# Reading a nanobody interface, edit by edit

The target is the molybdopterin synthase sulfur carrier subunit from unclassified Euryarchaeota: MNDAGGVKITLLAFGPLAETLNWKRNELTVPHSTKIDAVLRILEIDEWKSQGLLVAINGLRCGFEAELGQGDELALLPPVSGG

The starting binder is a nanobody (VHH): EVQLVESGGGLVQAGDSLRLSCTASGRIRESRAVAWFRQAPGKEREFVSVILRVLDFTDYADSVRGRFSISADSAKNTVYLQMNSLKPEDTAVYYCAVSRPIFDIFRPKVDDFDHWGQGTQVTVSS

Modelled complex:
Amino acid sequence: MNDAGGVKITLLAFGPLAETLNWKRNELTVPHSTKIDAVLRILEIDEWKSQGLLVAINGLRCGFEAELGQGDELALLPPVSGG
Amino acid sequence: EVQLVESGGGLVQAGDSLRLSCTASGRIRESRAVAWFRQAPGKEREFVSVILRVLDFTDYADSVRGRFSISADSAKNTVYLQMNSLKPEDTAVYYCAVSRPIFDIFRPKVDDFDHWGQGTQVTVSS
């Protein structure tokens, strides 16, 4: 079961979020049906949600409840103002 | 700095059960996986089981699937490995470890873990 149980996604981080994470691009494997909100908890960046974080799958803005699929690119788009 | 102490190892006969405990000196973040690895004499450490609480995810090496069960008690900062139907091939030093933030949870490797316990010996006689 577990050999076929996960999806591999690409994470794209921008601006101050990339500095906080210390990467701009990374890969993550998660179980099927994993929601974006769970990924934010894995990365320990769920506090950014209240600060205006936006997310997109494959270039399309979406909600944090959206599920991730194999090969998805998840963009993490922080608020625009400095600091 | 999380420090890990394993306990519960010992000498048992084939078919017996043991429960190992891995107690952490402080809270382990739910975003970090806790895993058990084992090392038999003359062999490399090999993956046994993993739990990642943030995803409610557990997994097992094929050689122990169906016999071993991993669980956590977050109030006690403790992860358990219940080992049933033990075989002589399960003889090893068992280590618990805490992962780095990002790695492939479906293929855990020693290098994915940055905090390790001292190990506890499990010996299964035939």

The site combines target strand residues, including L28 to P31, with helical A38, R41, I42 and L43 and loop residues such as W23 and E44. It offers both nonpolar surface and charged side chains. Numbering is sequential along each chain, with no antibody scheme, and all edits are to the binder.

Nothing here is measured in a lab: structures and outcomes alike are computed predictions. Each variant is made from and compared with the reference, the best design so far.

## 1. F57Y

F57, in the binder's CDR2 loop, grazes target P31. The variant is a poorer predicted binder and is dropped. Y57 holds no steady contact, perhaps because a polar hydroxyl is unhelpful beside the nonpolar proline.

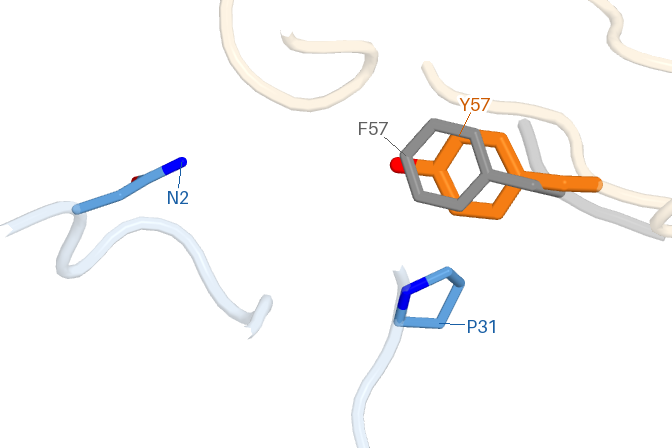
F57Y near target N2 and P31, with the old side chain gray, the new one orange and target residues blue. Dashes in these pictures mark polar contacts in a single prediction; the description keeps to bonds found in a majority of the models.

## 2. V34M, F57Y, D104N, D111E

Binder F57 and D104 (CDR3) brush target P31 and T29 respectively, while V34 (CDR1) and D111 (CDR3) lack steady contacts. This variant underperforms badly in silico. It cannot be placed reliably on the target, so contacts cannot explain the loss.

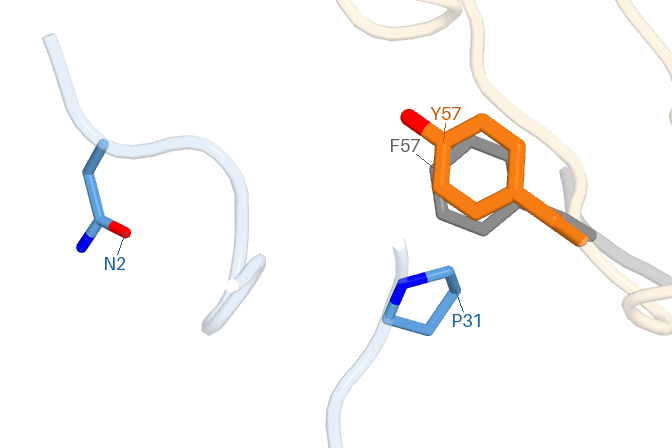
F57Y beside target N2 and P31.

## 3. F57G, P101M

Binder F57 lightly touches target P31, as P101 in CDR3 does target I42. The modelled interaction gets much weaker, and no dependable pose emerges. Adding glycine and removing proline might make both loops too flexible.

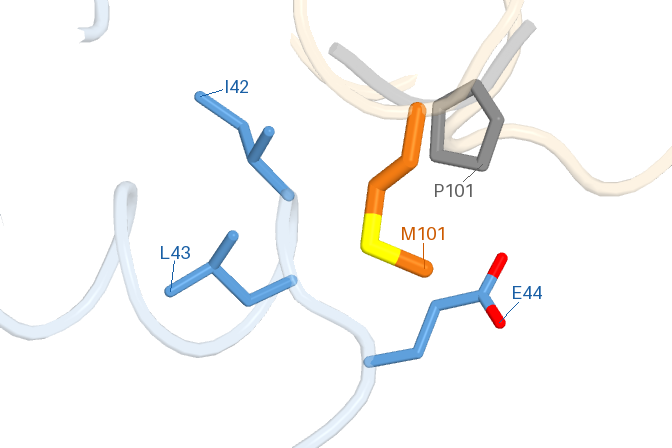
P101M with target I42, L43 and E44.

## 4. S31K, D104S

S31 in CDR1 rests against target I42 and E44, hydrogen-bonding to the latter, while binder D104 grazes target T29. The pair is predicted to impair binding severely, so the starting design remains the reference. The pose is uncertain. Lysine may crowd a tight spot, but D104S could also contribute.

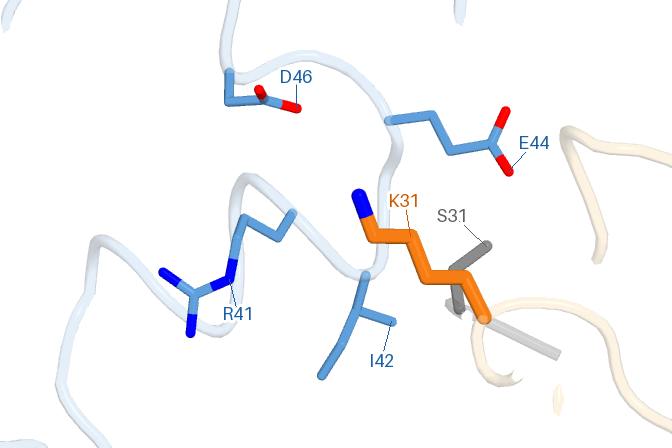
S31K among target R41, I42, E44 and D46.

## 5. S31G, I102L

Binder S31 has its hydrogen bond to target E44, and I102 in CDR3 lies against target W23 and L43. The variant outperforms the reference in silico and replaces it.

G31 gives up the hydrogen bond and only skims target R41 and I42. L102 keeps the old partners and adds target N26 and L28. Elsewhere, binder V54 gains target A38 and I42, and binder I105 gains target P31. Leucine's branching may fit better, or glycine may allow a closer approach; neither edit is isolated.

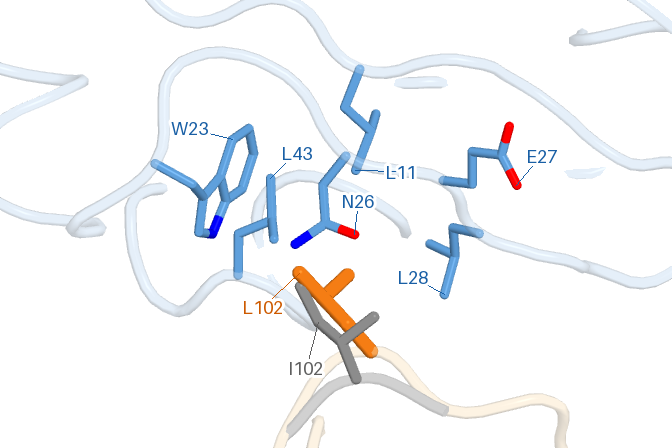
I102L with target W23, N26, L28 and L43.

## 6. R32Y, L55Y

R32 in CDR1 forms a salt bridge with target E44, and L55 in CDR2 nestles against target P31, T34 and I42. The result is a far poorer predicted binder, with no trustworthy pose. A lost charge pair and an oversized ring are both plausible causes.

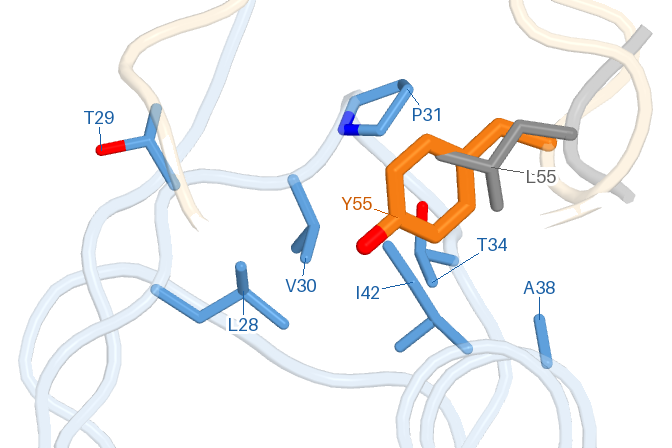
L55Y near target P31, T34, A38 and I42.

## 7. G31P, R32Q, V54Y, F103N

Binder G31 skims target R41 and I42, R32 pairs with target E44, and V54 (CDR2) contacts target A38, R41 and I42. F103 (CDR3) brushes target L28 and T29. Together the edits greatly weaken the modelled interaction and leave its geometry unresolved. Backbone strain, lost charge or crowding could each be involved.

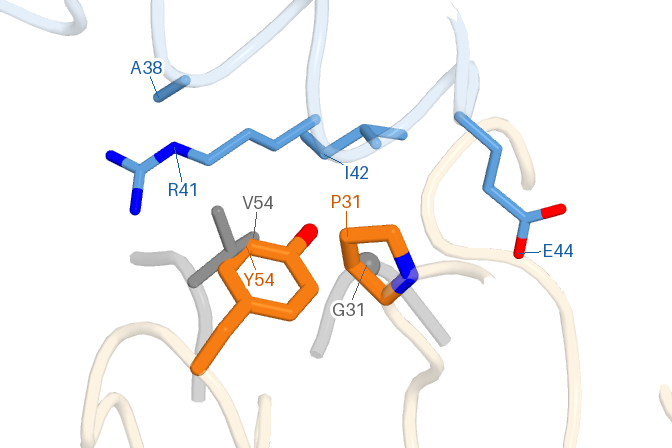
V54Y and G31P, laid onto the earlier design's pose, with target A38, R41, I42 and E44.

## 8. R29N, I105H

R29 in CDR1 makes a salt bridge to target E44, while I105 in CDR3 leans on target P31. In silico, the variant underperforms by a wide margin. N29 still touches target E44 without the bridge, and H105 meets target L28 instead of P31. Losing the nonpolar contact with proline may matter, though the edits' effects cannot be separated.

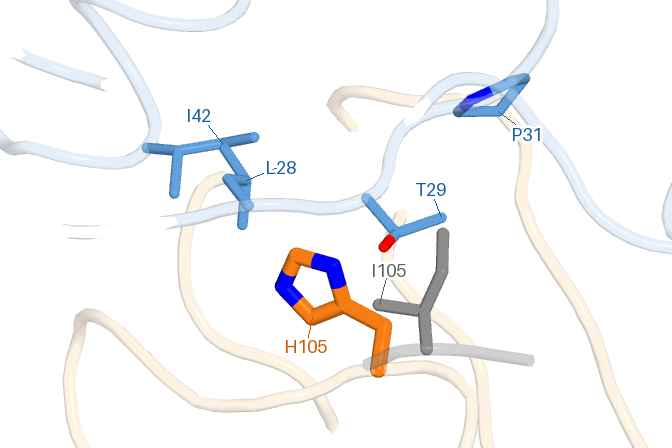
I105H with target L28, T29, P31 and I42.

## 9. V54I, L102M, D104S, F106L

Binder V54 sits on the target helix, L102 meets target W23, N26, L28 and L43, and D104 grazes target T29. F106 in CDR3 covers target G5, G6 and T29 to P31. These edits are predicted to impair binding sharply. No reliable pose shows why, but keeping side chains hydrophobic does not preserve their shape.

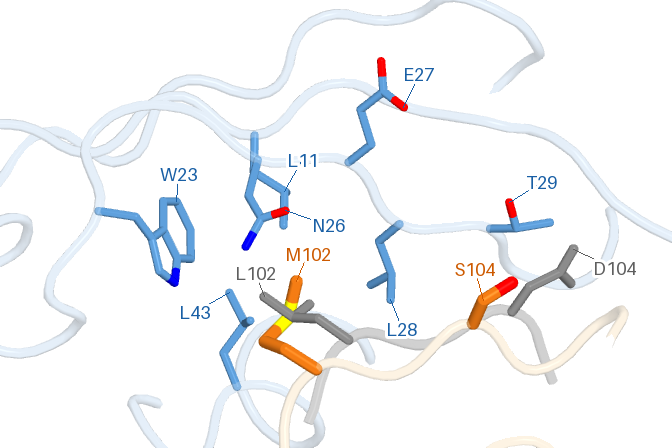
L102M and D104S near target W23, L28, T29 and L43.

## 10. E30D

E30 in CDR1 lies along target R41 and forms a salt bridge with it. The modelled interaction gets stronger, making this the new reference. D30 retains the bridge without the packing, so the shorter acid may hold the charge pair with less flexibility to lose.

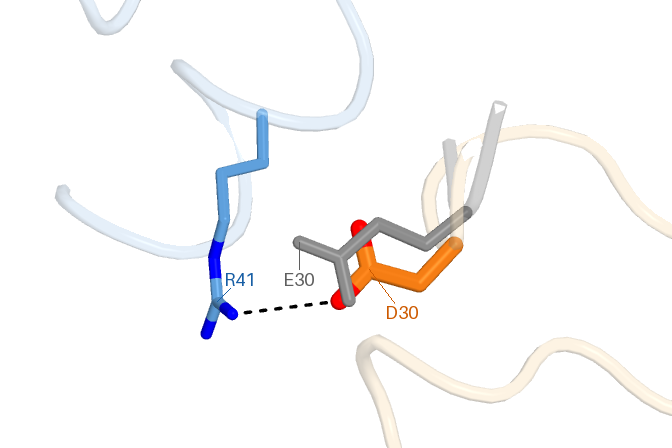
E30D beside target R41.

## 11. D104L

Binder D104 makes only glancing contact with target T29. Leucine here gives a much poorer predicted binder. L104 settles against target T29, but binder L102 loses target L28. The new hydrophobic contact may pull CDR3 out of a better arrangement.

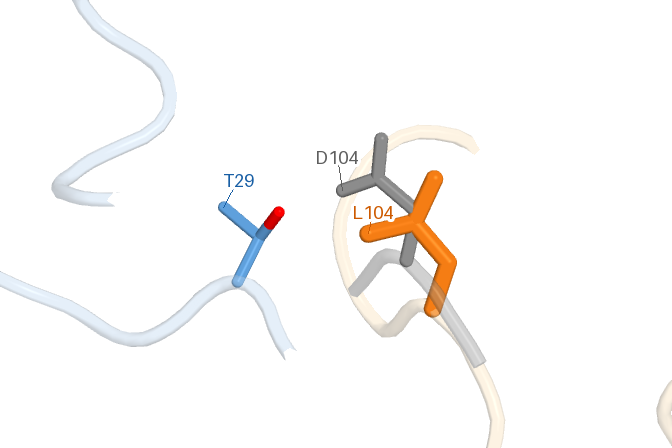
D104L beside target T29.

## 12. R29P, A33G, L52V, K109R

Binder R29 now touches target E44 without a salt bridge, and L52 (CDR2) brushes target I42. A33 (CDR1) and K109 (CDR3) have no steady contacts. The combination is predicted to improve binding, and all four edits enter the reference. P29 still meets target E44, while the other three hold no steady contact. The contacts do not explain the gain, which may come from loop shape.

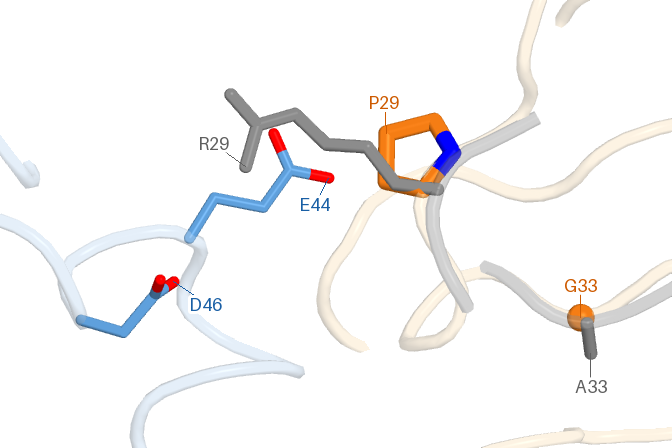
R29P and A33G with target E44 and D46.

## 13. F57Q

In this reference, binder F57 rests on target P31. The variant underperforms in silico. Q57 reaches the same proline, suggesting that a polar amide is a less suitable partner for it than a nonpolar ring.

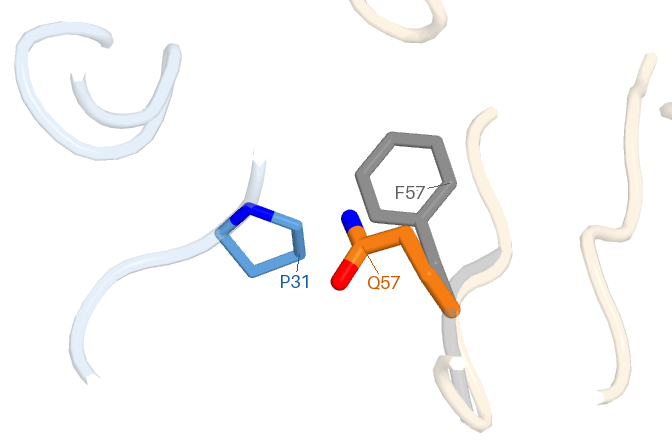
F57Q beside target P31.

## 14. D30W, D104N, F106S, R107T

Binder D30 pairs with target R41, and F106 spans target N2, G5, G6, T29 and V30. Binder D104 grazes target T29, as R107 does target M1 and N2. The modelled interaction becomes far weaker.

W30 merely brushes target R41, S106 skims target M1 and T29, N104 still grazes target T29, and T107 has no steady partner. The lost salt bridge and aromatic packing are the likeliest causes.

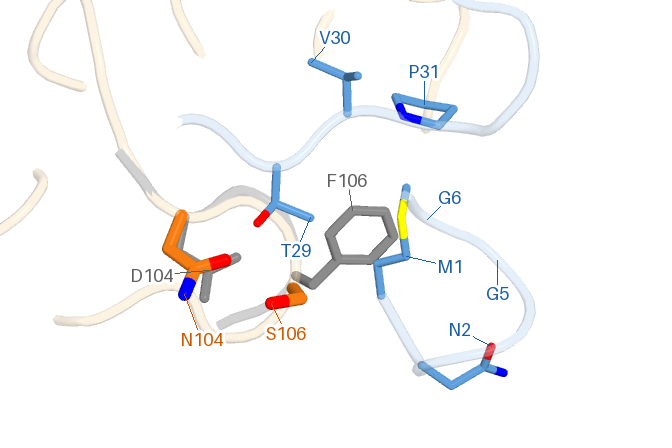
F106S and D104N near target M1, N2, G5, G6 and T29 to P31.

## 15. P29I, L102K

Binder P29 touches target E44, while L102 sits among target W23, L28 and L43. This is a far poorer predicted binder. I29 keeps target E44, which binder P101 also gains. K102 retains target L28 and hydrogen-bonds to the backbone of target E27, but leaves W23 and L43. A charged side chain probably suits this hydrophobic patch poorly, although P29I may share the blame.

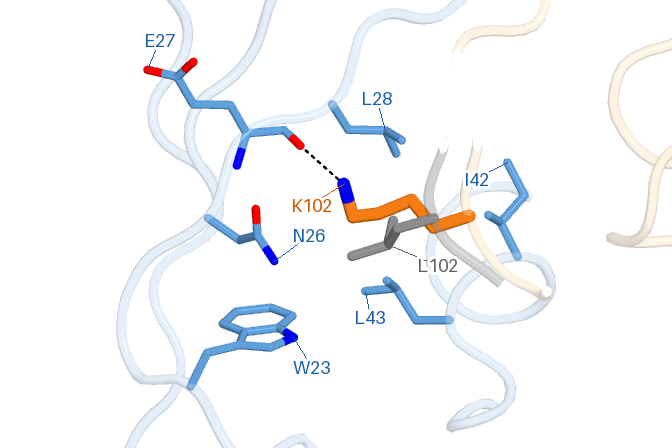
L102K with target W23, E27, L28 and L43.

## 16. D104T, I105S

Binder D104 brushes target T29, and I105 lies on target P31. The edits are predicted to impair binding greatly. T104 grazes target L28, S105 has no steady contact, and binder L102 loses target W23. Either edit may unseat this stretch of CDR3.

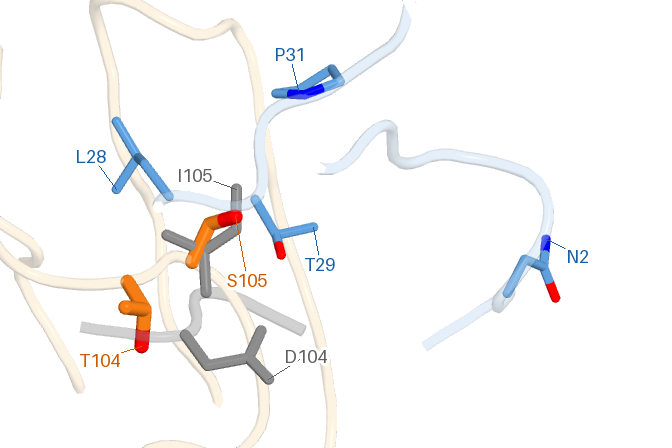
D104T and I105S with target N2, L28, T29 and P31.

## 17. D104N

Binder D104, lightly touching target T29, becomes its neutral amide counterpart. Predicted binding is essentially unchanged, and the reference stays. N104 makes the same light contact. Given the leucine result, polarity seems to matter more here than charge.

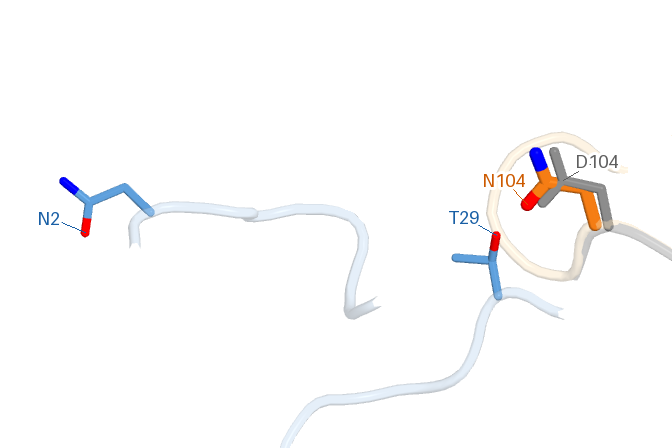
D104N near target N2 and T29.

## What this target wants

The best design overall is variant 12, a far better predicted binder than the start, with a confidently modelled interface. It carries R29P, E30D, S31G, A33G, L52V, I102L and K109R.

Its sequence is: EVQLVESGGGLVQAGDSLRLSCTASGRIPDGRGVAWFRQAPGKEREFVSVIVRVLDFTDYADSVRGRFSISADSAKNTVYLQMNSLKPEDTAVYYCAVSRPLFDIFRPRVDDFDHWGQGTQVTVSS

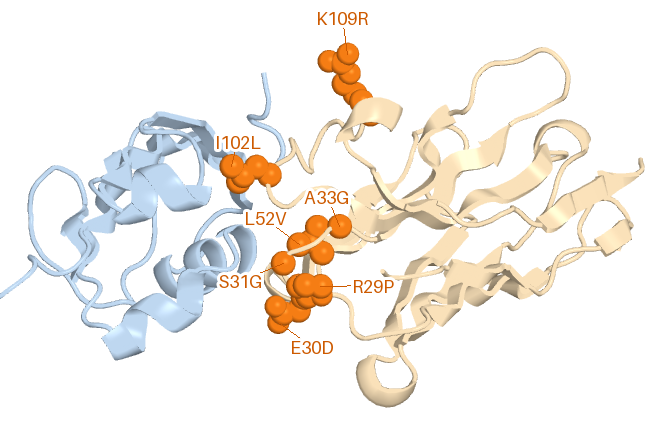
The final complex, with the target pale blue, the binder pale orange and side chains that differ from the start as orange spheres.

The predictions favor nonpolar packing from CDR2 and CDR3. Binder L102 fits target W23, L28 and L43, and the aromatic F106 covers target N2, G5, G6, T29 and V30. Compact V54 sits on target A38, R41 and I42, while binder L55, F57 and I105 gather around target P31. Of these positions, only 57 is edited alone, so the other preferences are less certain.

In CDR1, the predictions favor complementary charges: a short acid, D30, for target R41, and R32 for target E44. Binder P29 also rests against target E44, though it and the small G31 each arrive with other edits.

The predictions disfavor tyrosine or glutamine at binder position 57 and leucine at 104, where aspartate and asparagine serve about equally. More tentatively, they argue against bulk at 31, 54 or 55, charge at 102, polar residues at 105 and loss of the ring at 106.